# Nanobody variants against the laf1 SWIRM domain

The target is the SWIRM domain of laf1 from Schizosaccharomyces pombe.

Target sequence: LRSEWKGPPLDLSNDENRHLLHPAELQLAATLRLPCLVYLDNKRRIFAEWHNRRTQGLSFRKTDAQRASRVDVNKASRLWKAFHDEGFFDD

Starting nanobody, numbered sequentially rather than by an antibody scheme: QWQLVESGGGLVQAGGSLRLSCTASGFTLDNYDVGWYRQTAGNEREWVAFILNFVATIYADSVKGRFTISRDNAKNTVYLQMNSLKPEDTAVYYCAARAHERRRSSWGQGTPVTVSS

Structure prediction before any mutation:
Amino acid sequence: LRSEWKGPPLDLSNDENRHLLHPAELQLAATLRLPCLVYLDNKRRIFAEWHNRRTQGLSFRKTDAQRASRVDVNKASRLWKAFHDEGFFDD
Amino acid sequence: QWQLVESGGGLVQAGGSLRLSCTASGFTLDNYDVGWYRQTAGNEREWVAFILNFVATIYADSVKGRFTISRDNAKNTVYLQMNSLKPEDTAVYYCAARAHERRRSSWGQGTPVTVSS
């Protein structure tokens, strides 16, 4: 299993898409070593899965976000947790 | 107590088009994820379309290919272009915004859309 306990945050200061991320999102993407477009693609995937499961009356759990994501399960879990803790999945 | 104002609804024949507007006043939408929702009488409000980080769009399956969400930051407005409307699209349409440091905006009054067959 790959681990992100090693290595420094990714330097996103020259990422041509950095302006698309909120400052808190830039910090999260850097910590998870995700280029800005990879971060955005996975945010989109997680939110689409959340909305689709809500439409079907299904719960939305960390493992659902992992399955929807194209990054490793540890990064997917941390994305889910960040969005969950900010209240993005409330309602 | 922040909220958005919906407009652009009306009566339209099936197959027709409408463009809804979602406008903020007193604050800017620059850092917000914005969604459109709709509600029919006696039912829960359902998600329709969402625009994330200015550019990334997602749609409910029932509207894919027919509806397009877009953002114009200069006008502080998010649009929902609704094409090929069906009677099933009849609802009151609402928009809401969310940012990392704020709770979701309060629901406004919405804008009613009626699609006649």

All structures and binding effects here are computed predictions, with no experimental measurement behind them.

## Asn31 to Tyr, Arg98 to Lys and Ala99 to Val

In the variant with Asn31 to Tyr, Arg98 to Lys and Ala99 to Val, the binder's predicted hold on the target is much stronger. In CDR1, Asn31 rests against target His22, while the larger tyrosine spreads from Leu20 to Pro23. In CDR3, Arg98 hydrogen-bonds to the target backbone at Gly87 and touches Phe88; lysine bonds to the backbone at Phe88 and Asp90 instead. Position 99 only grazes the target with either side chain. All three changes carry forward as the running best.

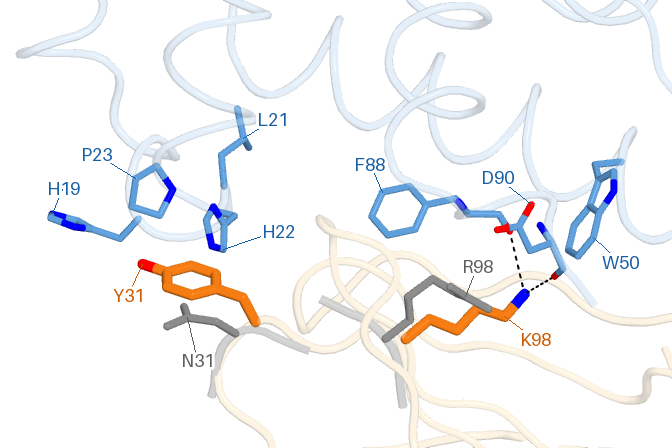
Asn31 to Tyr and Arg98 to Lys, with old side chains gray, new ones orange and target residues, including His22, Phe88 and Asp90, blue. Dashes in these pictures mark polar contacts in a single prediction; the text counts only contacts that most of the models share.

## His100 to Phe and Arg102 to Lys

Relative to the running best, His100 to Phe with Arg102 to Lys makes the modelled interaction stronger. Phenylalanine keeps the CDR3 histidine's contacts with target His22, Glu86 and Phe88 and adds Ala24, Glu25 and Phe83. Lys102 simply lies against target Glu86, giving up arginine's hydrogen bonds and its salt bridge to Asp90. The nonpolar ring's broader packing may outweigh those losses. Both changes are kept.

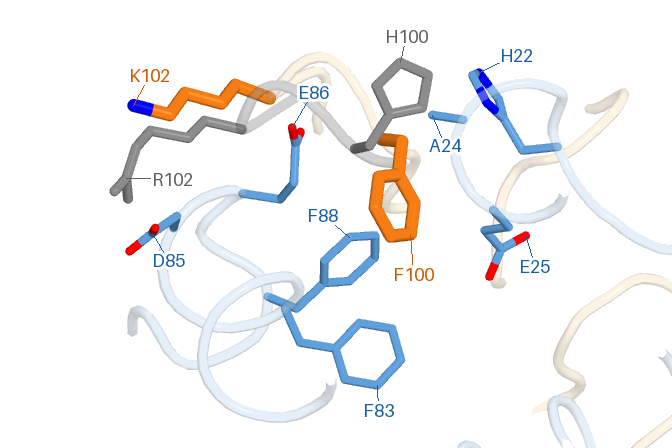
His100 to Phe and Arg102 to Lys near target His22, Phe83, Glu86 and Phe88.

## Leu52 to Asp

Next to the running best, the Leu52 to Asp variant is predicted to bind far worse. This CDR2 leucine sits against target Phe47. With aspartate, the binder cannot be placed reliably, perhaps because burying a charge beside an aromatic ring is costly. Leu52 stays.

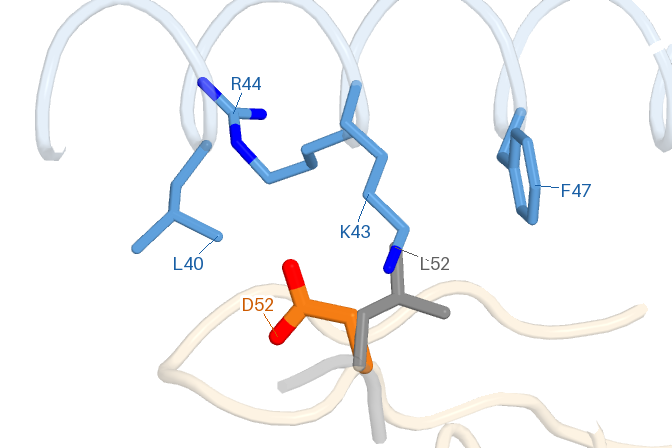
Leu52 to Asp beside target Lys43, Arg44 and Phe47.

## Lys102 to Leu

According to the prediction, the Lys102 to Leu variant binds about as well as the running best. The lysine's contact with target Glu86 disappears and leucine finds no lasting partner, while binder Leu52 picks up target Lys43. The Glu86 contact from this position therefore seems dispensable. The running best keeps Lys102.

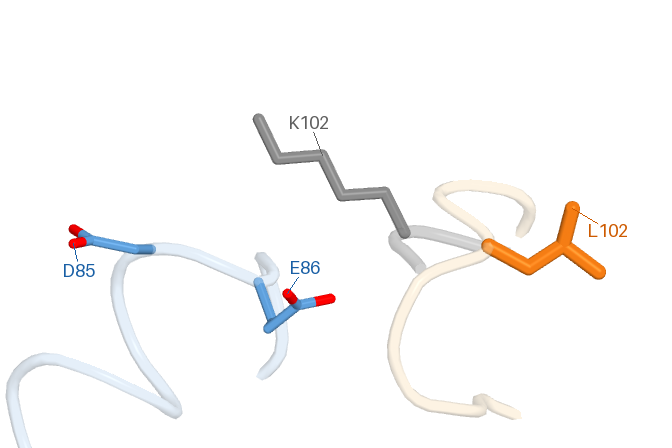
Lys102 to Leu with target Asp85 and Glu86.

## Phe50 to Leu and Val99 to Leu

If Phe50 to Leu and Val99 to Leu are made, the binder is expected to bind about equally well. Position 50 in CDR2 shifts from target His51 to Phe47. Leu99 settles against target His22, which valine only brushes, and binder Leu52 gains target Lys43. These hydrophobic swaps appear to trade comparable contacts, and neither is carried forward.

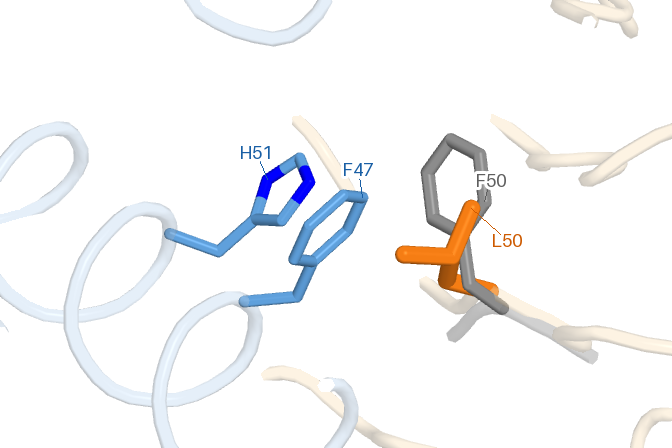
Phe50 to Leu near target Phe47 and His51.

## Tyr31 to Asn

Checked in silico, Tyr31 to Asn looks like a large downgrade in predicted binding. Tyrosine covers target Leu21, His22 and Pro23, whereas asparagine touches His22 and hydrogen-bonds to the Leu21 backbone. New contacts from binder Val99 and Arg104 do not compensate. This reversal isolates position 31 and suggests that covering the target loop with a ring is worth more than the hydrogen bond. Tyr31 stays.

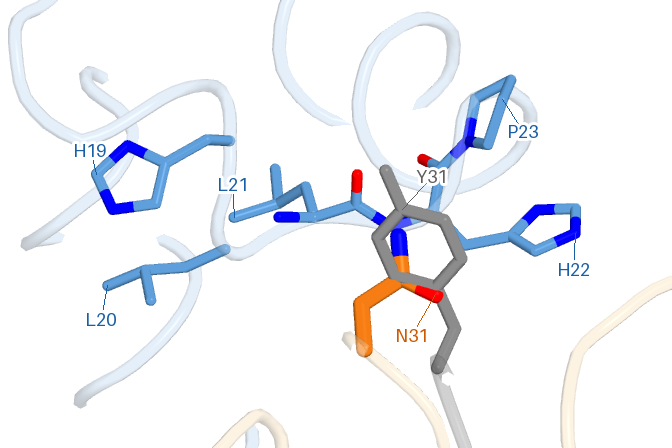
Tyr31 to Asn alongside target Leu21, His22 and Pro23.

## Tyr31 to Leu and Phe100 to Thr

In the variant with Tyr31 to Leu and Phe100 to Thr, the binder's computed hold is much weaker. Both original rings touch target His22, with Tyr31 extending to Leu21 and Pro23, and Phe100 to Phe83 and Phe88. Without them, no dependable complex emerges. Lost aromatic surface is a likely cause, though each change's share is unknown. Both rings are retained.

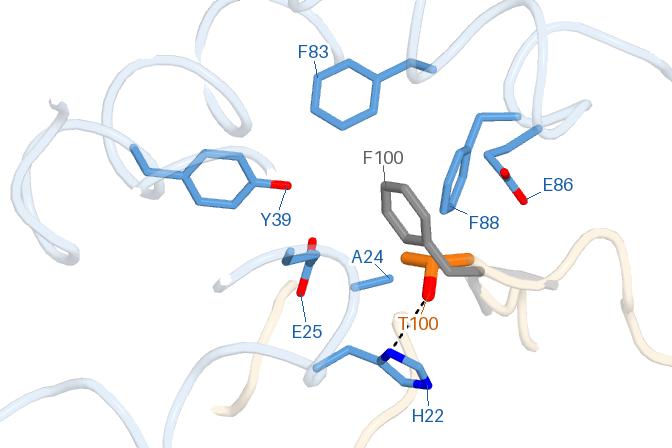
Phe100 to Thr among target His22, Tyr39, Phe83 and Phe88.

## Asn53 to Met and Thr57 to Asp

Relative to the running best, Asn53 to Met with Thr57 to Asp makes the predicted interaction far weaker. In CDR2, Asn53 hydrogen-bonds to target Glu25, Lys43 and the Leu20 backbone, while Thr57 hardly reaches target Arg44. The variant's placement is uncertain. Methionine cannot reproduce an amide's donor and acceptor pattern, which may explain the drop, although Asp57 could contribute. Neither change is kept.

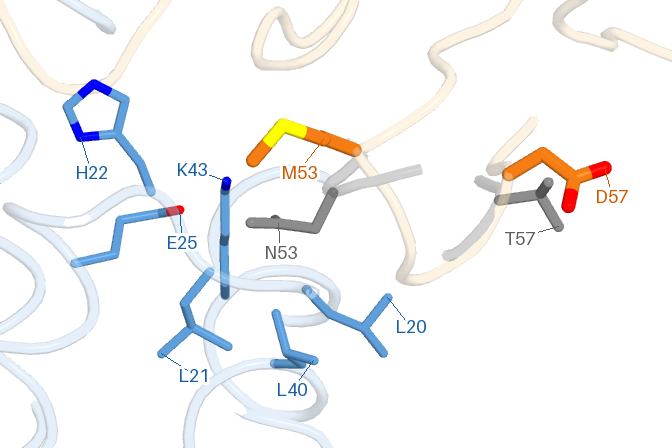
Asn53 to Met and Thr57 to Asp with target Leu20, Glu25 and Lys43.

## Leu52 to Lys and Thr57 to Gln

Next to the running best, the variant with Leu52 to Lys and Thr57 to Gln is expected to bind far worse. It gives no trustworthy bound arrangement. Lysine would put a charge where leucine meets target Phe47, near the already positive Lys43 and Arg44. That fits the aspartate result in suggesting a nonpolar site, though the effect of Gln57 at the interface edge is not separated. Both changes are dropped.

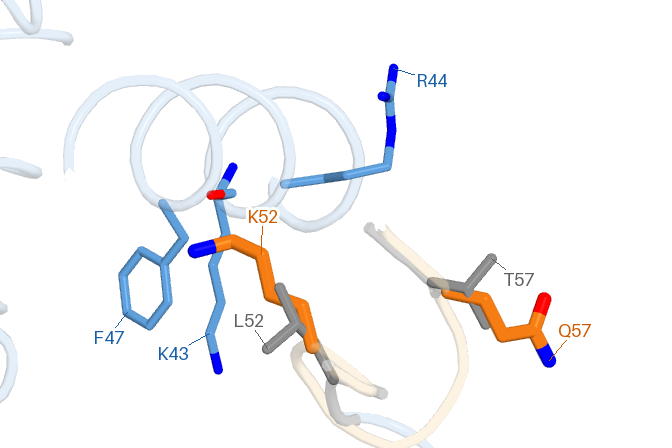
Leu52 to Lys and Thr57 to Gln, laid onto the earlier design's pose, with target Lys43, Arg44 and Phe47.

## Phe100 to Lys and Arg104 to Thr

According to the prediction, the variant with Phe100 to Lys and Arg104 to Thr binds worse than the running best. Lys100 retains part of the ring's footprint but misses target Glu25 and Phe83, and binder Glu101 loses its backbone hydrogen bond to target Glu86. Position 104 has no stable contact in either form, so the slender, charged chain at 100 is the likelier cause. The running best stands.

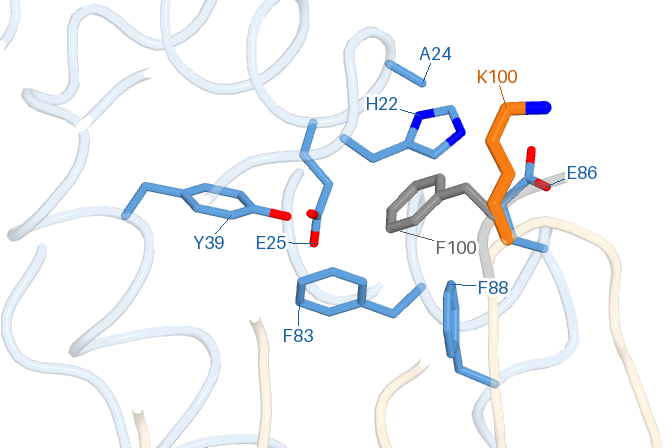
Phe100 to Lys near target Glu25, Phe83, Glu86 and Phe88.

## Phe54 to Asp, Ile58 to Gly and Phe100 to Ile

If Phe54 to Asp, Ile58 to Gly and Phe100 to Ile are made, the binder is predicted to bind worse. In CDR2, position 54 lets go of target Leu20, and position 58 of Arg44, Phe47 and Ala48. Ile100 falls short of target Ala24 and Phe83. Binder Tyr37 and Phe50 gain contacts, apparently too little to replace the lost packing. No single change can be blamed, and none is kept.

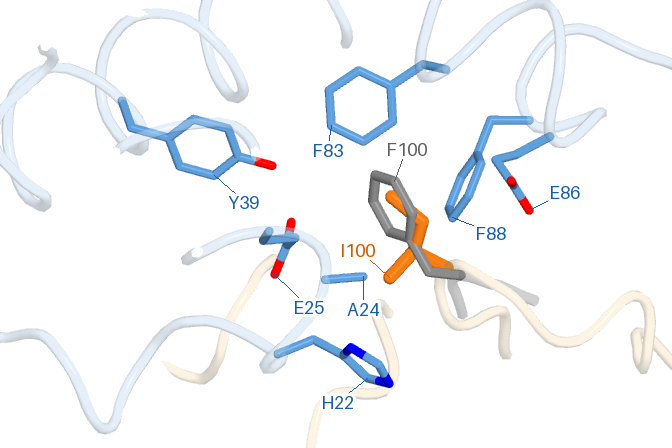
Phe100 to Ile with target His22, Ala24, Phe83 and Phe88.

## Ser105 to Tyr

Checked in silico, Ser105 to Tyr looks like an upgrade in predicted binding. The short CDR3 serine has no persistent partner, while tyrosine lies against target Phe88 and hydrogen-bonds to its backbone. Binder Arg103 also gains contact with target Gly87 and a salt bridge to Asp90. Tyrosine probably suits this loop because it offers reach, a flat surface and a hydroxyl together. It joins the running best.

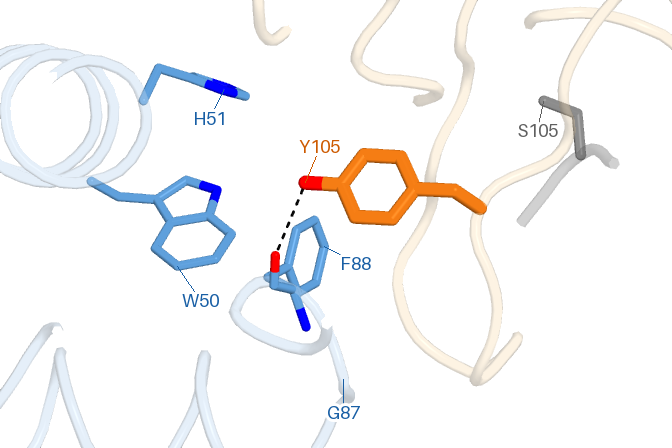
Ser105 to Tyr, with the old binder laid onto the new pose, near target Trp50, His51, Gly87 and Phe88.

## Asp33 to Glu, Asn53 to Asp and Phe100 to Tyr

In the variant with Asp33 to Glu, Asn53 to Asp and Phe100 to Tyr, the binder's modelled hold is much weaker. Position 33 in CDR1 trades its salt bridge with target Lys43 for a hydrogen bond to His51. Asp53 pairs with Lys43 instead, but sits close to the negative target Glu25. Tyr100 makes no lasting contact, and binder Tyr31 comes off its target loop. Charge repulsion and a poorly accommodated hydroxyl may both contribute, even though each swap looks conservative. All three are set aside.

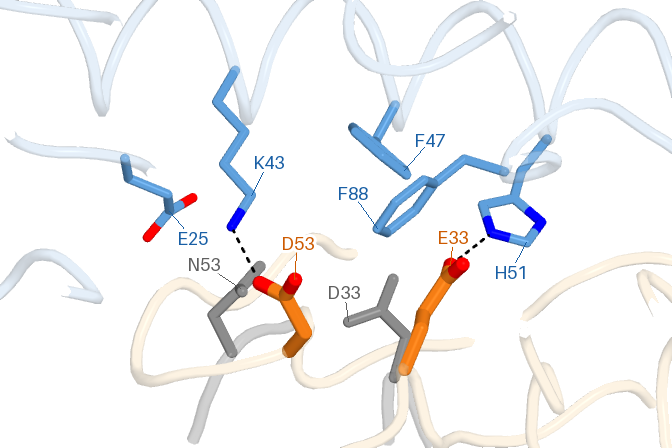
Asn53 to Asp and Asp33 to Glu, with the old binder laid onto the new pose, near target Glu25, Lys43 and His51.

## Leu52 to Tyr, Ile58 to Val and Glu101 to Leu

Relative to the running best, Leu52 to Tyr, Ile58 to Val and Glu101 to Leu make the computed interaction far weaker. Leu52 and Ile58 both lean on target Arg44 and Phe47, while Glu101 touches target His22 and makes a backbone hydrogen bond to Glu86. The variant's structure is too uncertain to read. Crowding by tyrosine is possible, but the contacts cannot settle the cause. The running best is unchanged.

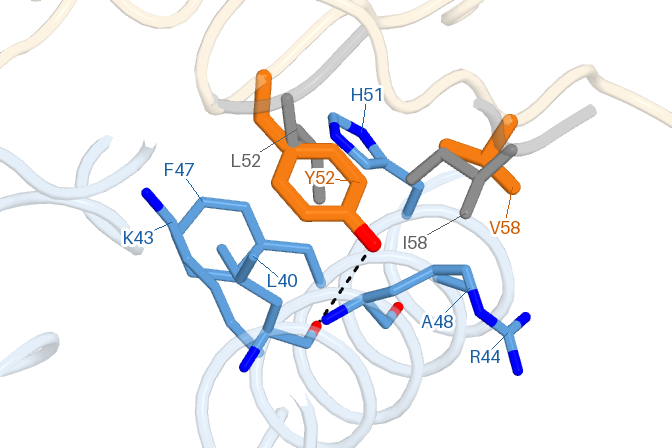
Leu52 to Tyr and Ile58 to Val beside target Lys43, Arg44, Phe47 and Ala48.

## Phe50 to Val and Lys98 to Thr

Next to the running best, the variant with Phe50 to Val and Lys98 to Thr is predicted to bind worse. Valine only skims target His51, where phenylalanine makes full contact. Threonine still touches target Phe88 but loses Gly87 and the hydrogen bond to the Glu86 backbone. Binder Arg103 and Tyr105 also lose hydrogen bonds, and Phe100 trades target His22 for Ala82. The shorter side chains may loosen the seating of CDR3, and neither is kept.

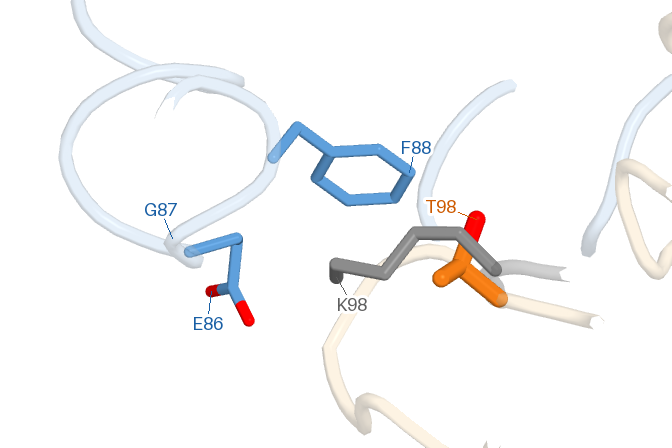
Lys98 to Thr with target Glu86, Gly87 and Phe88.

## Tyr105 to His

According to the prediction, the Tyr105 to His variant binds worse than the running best. Histidine touches target Gly87 but lacks tyrosine's packing and hydrogen bond at Phe88, and binder Lys98 loses its bond to the target Glu86 backbone. Like serine, histidine seems too short to engage Phe88. Tyr105 stays.

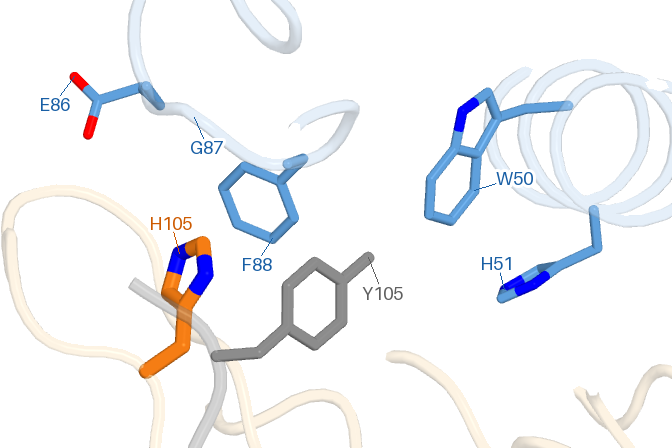
Tyr105 to His near target Glu86, Gly87 and Phe88.

## The final design and what the target wants

The best design overall carries Asn31 to Tyr, Arg98 to Lys, Ala99 to Val, His100 to Phe, Arg102 to Lys and Ser105 to Tyr. It is predicted to bind far better than the start, with a confidently modelled interface.

Final sequence: QWQLVESGGGLVQAGGSLRLSCTASGFTLDYYDVGWYRQTAGNEREWVAFILNFVATIYADSVKGRFTISRDNAKNTVYLQMNSLKPEDTAVYYCAAKVFEKRRYSWGQGTPVTVSS

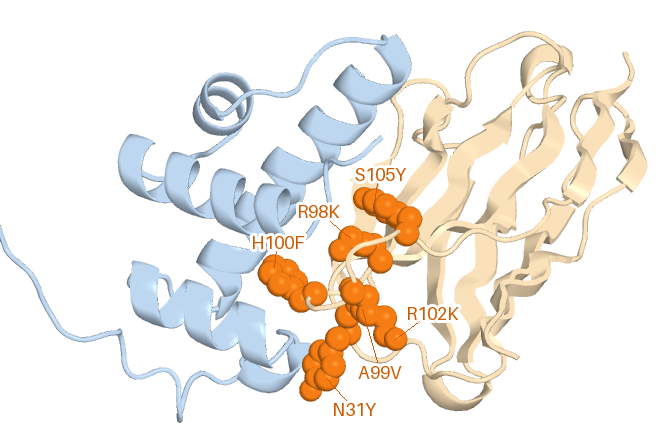
The whole final complex, with the target pale blue, the binder pale orange and side chains that differ from the start as orange spheres.

The predictions favor aromatic side chains at three binder positions: Tyr31 over target Leu21 to Pro23, Phe100 among target His22, Phe83 and Phe88, and Tyr105 against target Phe88. Single changes support both tyrosines, while the case for Phe100 rests on combined changes. At target Phe47, they favor an aliphatic Leu52, with Ile58 alongside on weaker evidence.

The favored polar contacts, also inferred from combined changes, are a neutral Asn53 between target Glu25 and Lys43, Asp33 paired with target Lys43, and a long Lys98 reaching the target backbone.

Binder positions 99 and 102 appear more tolerant, as does 50 when changed to leucine. The predictions argue against a charge at 52, a smaller side chain at 31 or 105, and combinations that replace the amide at 53 or the phenylalanine at 100.